The binder covered a helical surface of a bacterial toxin from the RelE/ParE family of type II toxin-antitoxin systems. Leucine, alanine and valine side chains formed a nonpolar patch there, bordered by histidines and charged residues. The binder was a 63-residue minibinder that met this surface mainly through its second helix.

Target sequence: MAGYLLVPEARTDLHEILNYIAEDSVDSALRVHSRFIEIFELLAENPDAGHYREDLTSRPVRFFPVYSYLVVYLAGTSPVQIVRVLGGAQDVETILN

Starting binder: KKKGKKLSKKEYIEVIFESKEQIKELEKMKNSPKADDEERFILQNFINVLKRKIRRAKREIKQ

Backbone model:
């Protein structure tokens, strides 16, 4: 059983990212998908690996970078909950608040 | 790899061949007993992307 789960909004975020990449290169999309899985598993085993960003949100979520994306997650739950996966061009503060 | 780049006929033929080979590999992954429903959904989306690339390449060859 995986020690993480993607909430529905995070699953949608990930699918949109992967489909966008696949339009250019399916090989790249496969590598990016594998990397996200590795990081989700890392966060499940090391919930404190990411950082809070109180300048961006008062929500009790941590941030962990993967390529140019940000994984937003709740560390204090079991399993760890992946809340969002956001692109670097997105307005993170607006999206999370 | 956006609009505006025109490939030669030979390059489109290569796109078709490579895309068909990639579809074969993705179908193996999708049909693996290890694949869960989430992985199968993602892999089918990639297959659909490749099928669209093949259709586009075939149209470009005929122009």
């Amino acid at each position: 059983m995986a020690g993480y789960l993607l909430v529905p909004e995070a699953r949608t975020d990930l699918h949109e990212i992967l489909n966008y990449i696949a339009e250019d290169s399916v090989d790249s999309a496969l590598r990016v998908h594998s990397r996200f899985i590795e990081i989700f598993e890392l966060l499940a085993e090391n919930p404190d690996a990411g950082h809070y960003r109180e300048d961006l949100t008062s929500r009790p979520v941590r941030f962990f970078p993967v390529y140019s994306y940000l994984v937003v997650y709740l560390a204090g739950t079991s399993p760890v909950q992946i809340v969002r996966v956001l692109g670097g061009a997105q307005d993170v503060e607006t999206i999370l608040n | 790899k956006k609009k505006g780049k025109k490939l030669s006929k030979k390059e489109y033929i290569e796109v078709i061949f490579e895309s068909k080979e990639q579809i074969k590999e993705l179908e193996k992954m999708k049909n693996s007993p290890k694949a869960d429903d989430e992985e199968r959904f993602i892999l089918q989306n990639f297959i659909n992307v490749l099928k669209r690339k093949i259709r586009r390449a075939k149209r470009e060859i005929k122009q």

At the outset, binder F46 lay against target L18, A22, V26, A29 and L30, with binder I42, V49 and L50 extending the nonpolar contact. Salt bridges flanked this patch, from binder E38 to target R11 and from binder R52 to target E23. Every structure and binding outcome described here was computed rather than measured. Each step changed the best design so far, called the reference, and was compared with it.

## Step 1: position 53

The first change was K to R at position 53 in the binder's second helix, where the lysine only grazed target D24. The variant was predicted to bind better and became the reference. The arginine formed a hydrogen bond to the backbone of target E23. Its longer reach and broad guanidinium group probably gave it access to a carbonyl oxygen that lysine did not hold.

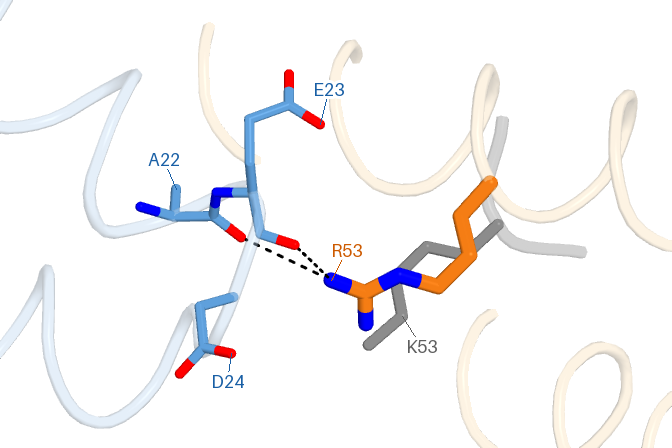
K to R at position 53 beside target A22, E23 and D24, with the old side chain in gray, the new one in orange and target residues in blue. These views use one predicted model apiece and draw its polar contacts as dashes; the text counts only contacts that most of the models share.

## Step 2: position 22

In the first helix, Q to L at position 22 replaced a glutamine that rested on target V26 and hydrogen-bonded to target D27. Predicted binding was worse, and the change was dropped. Leucine still met V26, but its side chain could not bond to D27, and binder L26 lost its own contact with target V26. The missing hydrogen bond may have accounted for the cost in this reference.

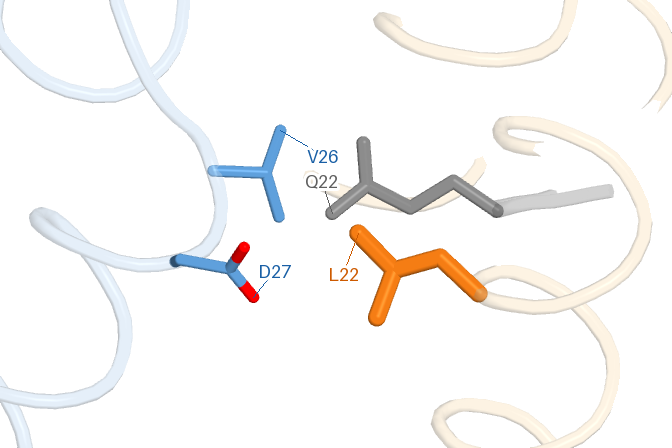
Q to L at position 22, with target V26 and D27.

## Step 3: positions 38, 42 and 52

This step combined E to V at position 38, I to Y at position 42 and R to N at position 52, all in the second helix. The glutamate had a salt bridge to target R11 and a hydrogen bond to target H15. The isoleucine sat among target H15, L18 and H33, and the arginine paired with target E23.

The design was predicted to bind far worse and was discarded. It could not be placed reliably on the target, so its contacts were unknown. Removing both salt bridges while enlarging a packed side chain was a plausible cause, though no single change could be blamed.

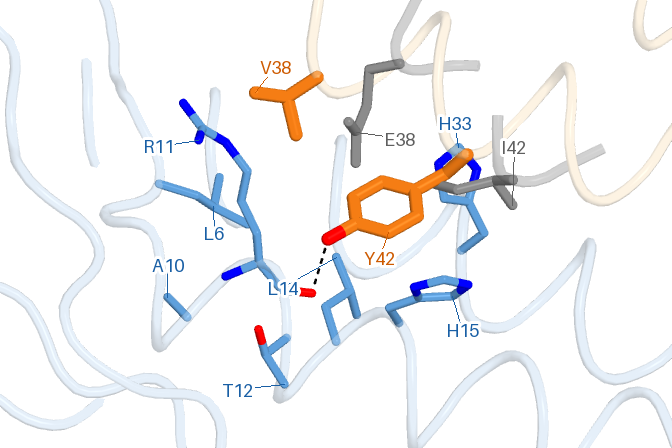
I to Y at position 42 and E to V at position 38, with target residues including R11, H15 and H33.

## Step 4: positions 38 and 43

E to D at position 38 shortened the acid that engaged target R11 and H15, while L to Y at position 43 replaced a second-helix leucine that just brushed target L30. Together they were predicted to bind better, and both were carried forward.

Aspartate preserved the packing, salt bridge and hydrogen bond of the glutamate, and tyrosine settled against target L30, although binder L26 slipped off target V26. The ring may have covered the nonpolar patch more fully, but its contribution was not separated from that of the shorter acid.

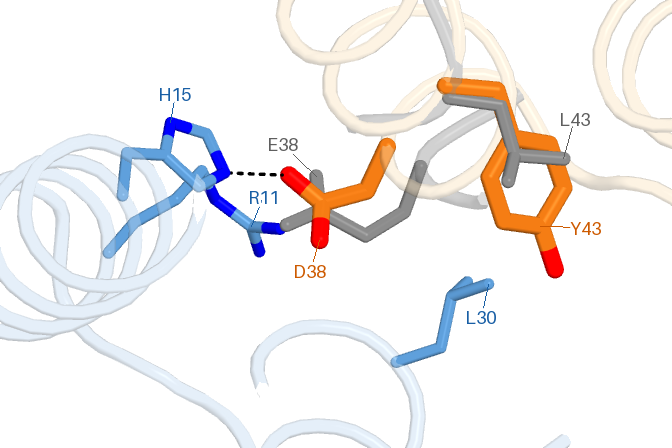
E to D at position 38 and L to Y at position 43, with target R11, H15 and L30.

## Step 5: positions 1, 2 and 45

K to N at position 1 and K to F at position 2 altered a terminal loop with no lasting hold on the target. With them came N to M at position 45, where the asparagine of the second helix touched target N19. This design was predicted to bind better and took over as the reference.

The loop residues stayed free, whereas methionine lay across target H15, L18 and N19. A flexible, nonpolar chain reaching toward that leucine was the likeliest source of the gain, although it was never tested alone.

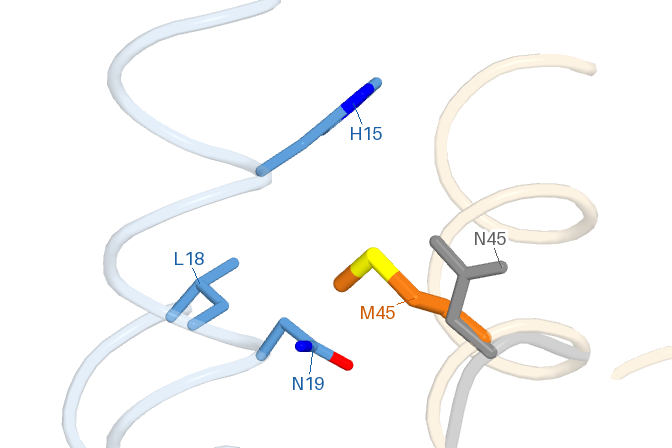
N to M at position 45, with target H15, L18 and N19.

## Step 6: positions 22, 26 and 56

The changes were Q to I at position 22, L to I at position 26 and R to Y at position 56. By now the glutamine only skimmed target V26 and D27, the leucine skimmed V26, and the arginine had no regular partner on the target. The variant was predicted to bind worse, so the reference stood.

Binder I22 made light contact with target V26, binder I26 and M29 leaned on target L30, and the tyrosine remained unengaged. These contacts did not explain the loss. Possibly the β-branched isoleucines suited the first helix less well.

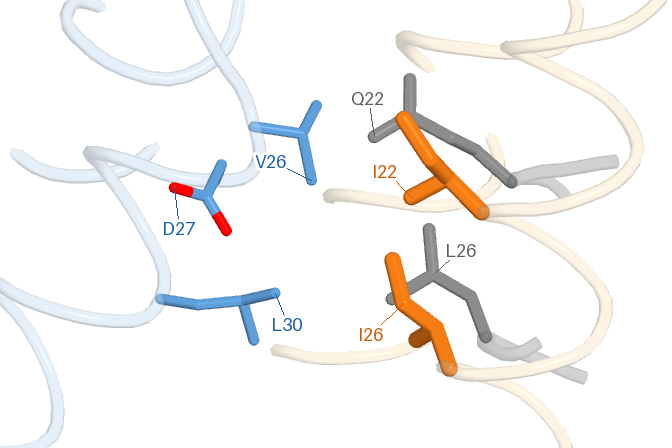
L to I at position 26 and Q to I at position 22, with target V26, D27 and L30.

## Step 7: position 11

E to Q at position 11 removed a charge from a first-helix site outside the interface. Predicted binding stayed about the same, and the change was not kept. Glutamine found no target partner either, which suggested that this charge mattered little to recognition.

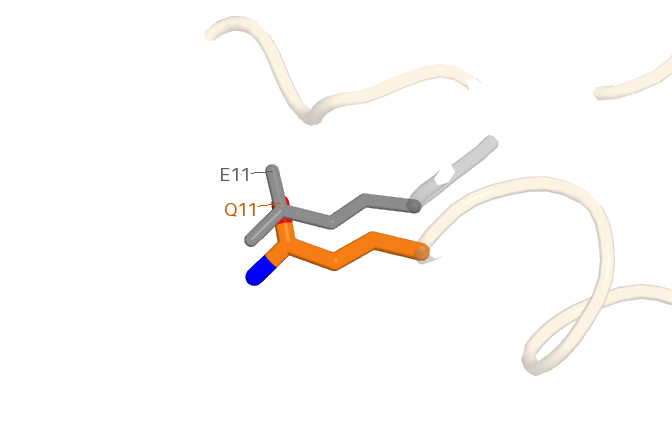
E to Q at position 11, with no target residue near enough to draw.

## Step 8: position 42

I to V at position 42 trimmed a carbon from the side chain lodged among target H15, L18 and H33. The variant was predicted to bind about as well as the reference, which retained isoleucine. Valine gave up H15 but held L18 and H33, apparently enough for a compact nonpolar residue at this site.

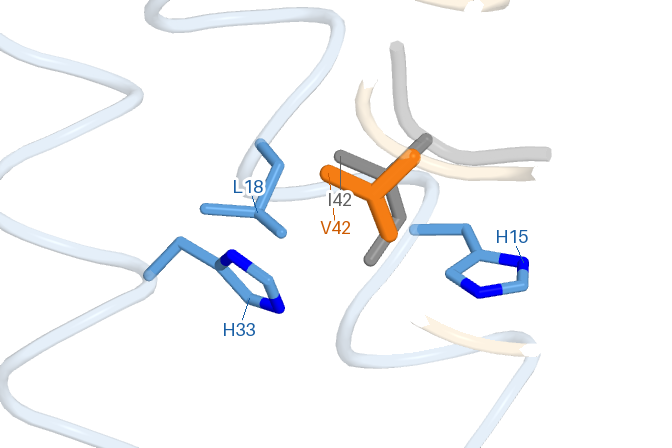
I to V at position 42, with target H15, L18 and H33.

## Step 9: positions 38 and 53

D to S at position 38 replaced the acid bonded to target R11 and H15, and R to K at position 53 replaced the arginine bonded to the backbone of target E23. The pair was predicted to bind worse and was set aside.

Serine hydrogen-bonded to target R11, but the salt bridge and the bond to H15 were gone, and lysine made no persistent contact. Both losses probably contributed, and step 1 had already favored arginine over lysine in isolation.

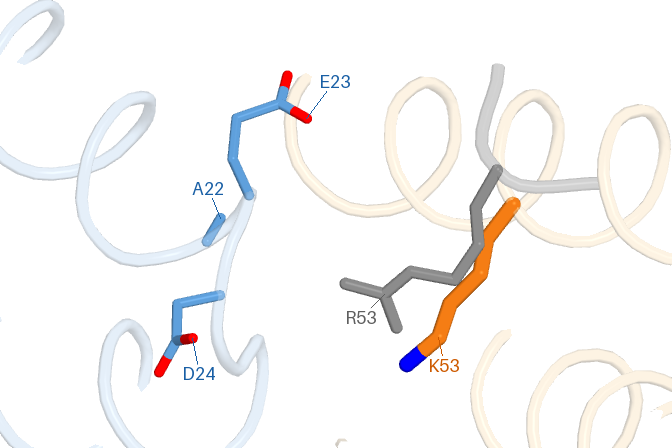
R to K at position 53, with target A22, E23 and D24.

## Step 10: positions 22, 25 and 39

Q to L at position 22 returned, now with E to K at position 25 and E to D at position 39. Binder Q22 lightly touched target V26 and D27, binder E25 was clear of the interface, and binder E39 grazed target H33. Predicted binding was essentially unchanged, and none of the changes was adopted.

Leucine rested on target V26, while the other new residues behaved like the old. The contrast with step 2 may have arisen because glutamine no longer had a hydrogen bond to lose, though the accompanying changes could also have compensated.

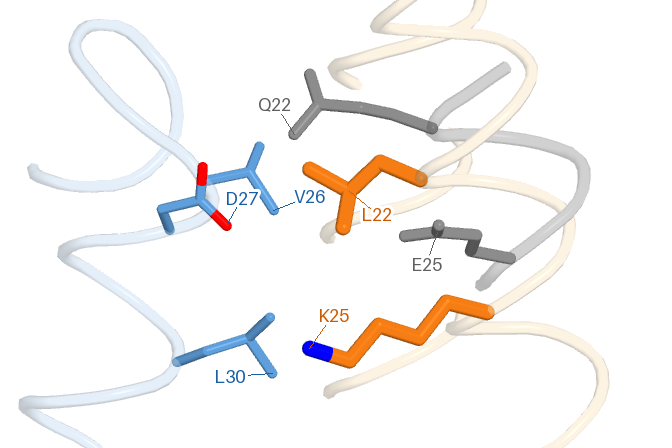
Q to L at position 22 and E to K at position 25, with target V26, D27 and L30.

## Step 11: position 42

I to F at position 42 put an aromatic ring where isoleucine met target H15, L18 and H33. With this change alone, the design was predicted to bind far worse, and it was rejected.

Phenylalanine kept those neighbors and also reached target R11 and L14, and binder Q22 came to rest on target V26. However, binder D38 lost its hydrogen bond to target H15. The ring probably crowded the site and disturbed the adjacent polar contacts, so touching more of the target did not mean fitting it better.

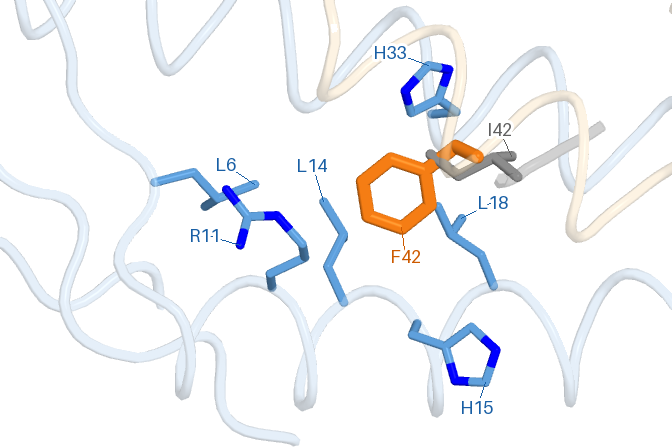
I to F at position 42, with target residues including R11, L14, H15, L18 and H33.

## Step 12: positions 1, 39 and 41

This step joined N to M at position 1, E to P at position 39 and F to S at position 41. The asparagine was free of the target, the glutamate brushed target H33, and the phenylalanine lay against target H15. Far worse binding was predicted, and the reference was kept.

Neither methionine nor proline engaged the target, and serine scarcely reached H15, although binder Q22 gained contact with target V26. Uncovering the histidine may have been costly, and proline, which lacks a backbone amide hydrogen, may have unsettled the second helix.

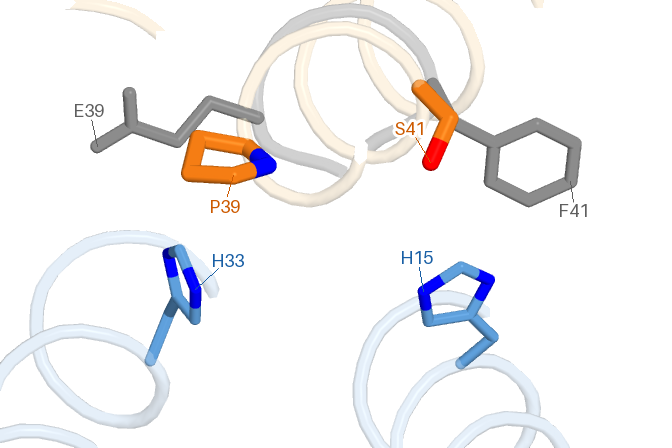
F to S at position 41 and E to P at position 39, with target H15 and H33.

## Step 13: positions 41 and 42

F to L at position 41 and I to S at position 42 changed neighbors that shared target H15, with the isoleucine also meeting target L18 and H33. The resulting design was predicted to bind far worse and went no further.

Leucine still contacted H15. Serine hydrogen-bonded to H15 and touched H33, but no longer reached L18. The new polar bond seemed a poor exchange for nonpolar packing, although losing the ring at position 41 could also have mattered.

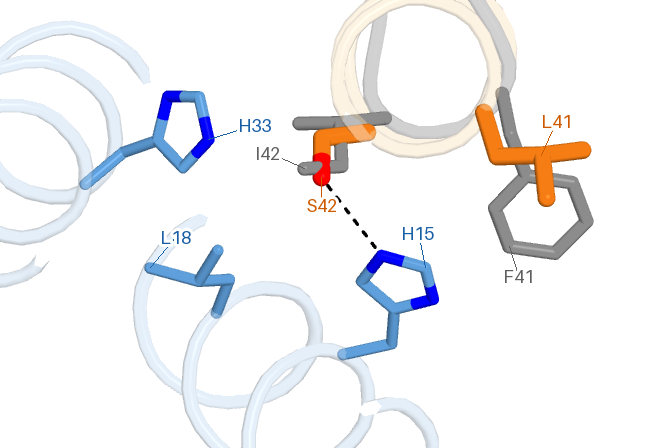
I to S at position 42 and F to L at position 41, with target H15, L18 and H33.

## Step 14: positions 31 and 42

N to A at position 31, a first-helix site off the interface, accompanied I to V at position 42, beside target H15, L18 and H33. The design was predicted to bind about equally well, leaving the reference in place. Alanine made no stable contact, and valine again held L18 and H33, consistent with the tolerance seen in step 8.

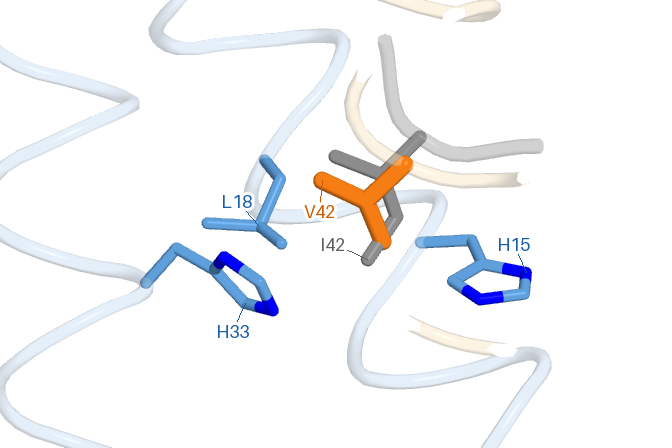
I to V at position 42, shown against target H15, L18 and H33.

## Step 15: positions 1 and 15

N to K at position 1 in the loop and V to I at position 15 in the first helix replaced residues without lasting target contacts. Predicted binding hardly moved, and neither was retained. Isoleucine stayed out of the interface, while lysine glanced against target D24, probably too loosely for the opposite charges to help.

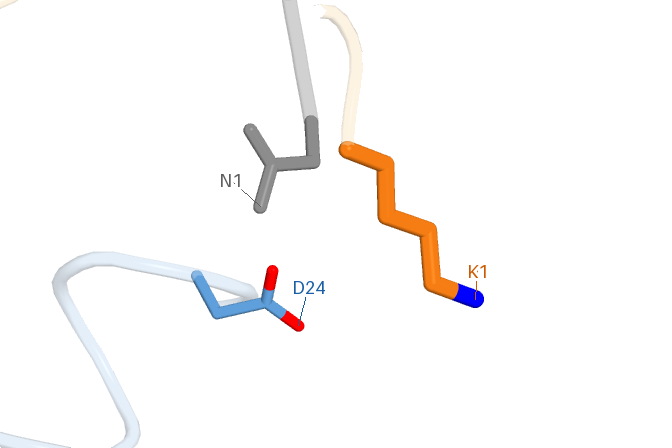
N to K at position 1, with target D24.

## Step 16: positions 3, 55 and 59

K to M at position 3, R to A at position 55 and R to E at position 59 removed positive charges from the loop and second helix, none of them engaged with the target. The variant was predicted to bind much like the reference and was not taken up. The new residues were equally uninvolved, suggesting that charge at these sites had little influence.

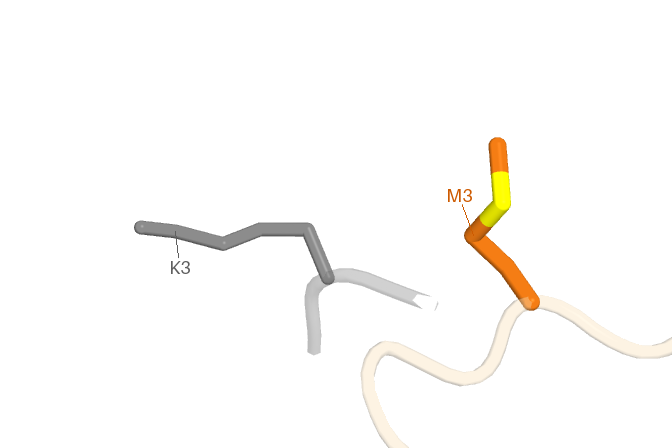
K to M at position 3, with the old binder laid onto the new pose and no target residue near enough to draw.

## The resulting design

The best design was the one from step 5, which was predicted to bind far better than the start and had a confidently modelled interface. It carried N1, F2, D38, Y43, M45 and R53.

Final binder: NFKGKKLSKKEYIEVIFESKEQIKELEKMKNSPKADDDERFIYQMFINVLKRRIRRAKREIKQ

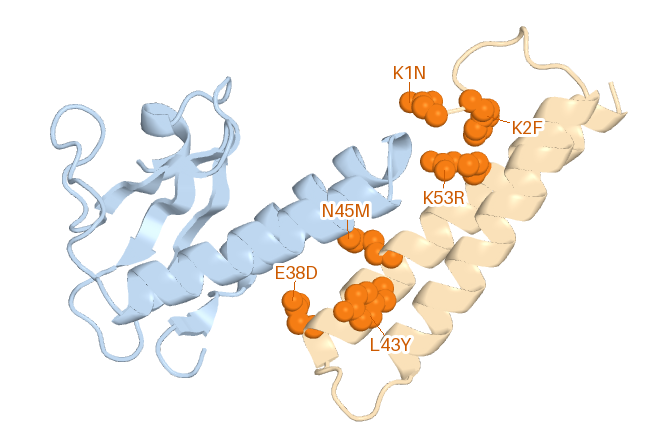
The whole final complex, with the target in pale blue, the binder in pale orange and side chains that differ from the start as orange spheres.

The predictions favored a helix with a nonpolar center and polar anchors at each end. Binder F46, V49 and L50 covered the patch around target A22 and V26, though they were never varied. Position 42 called for a compact aliphatic residue, isoleucine or valine, against target L18 and H33. Around it, the favored designs placed F41 on target H15, Y43 on target L30 and M45 across target H15, L18 and N19, each supported only by combined changes. The anchors were an acid at position 38 for target R11 and H15, and arginines at positions 52 and 53 for the side chain and backbone of target E23.

The predictions disfavored an aromatic ring at position 42, as well as combinations that stripped the anchors, put serine at position 41 or 42, or introduced proline at position 39. Changes in the first helix brought no predicted gain, and steps confined to sites away from the interface made little difference.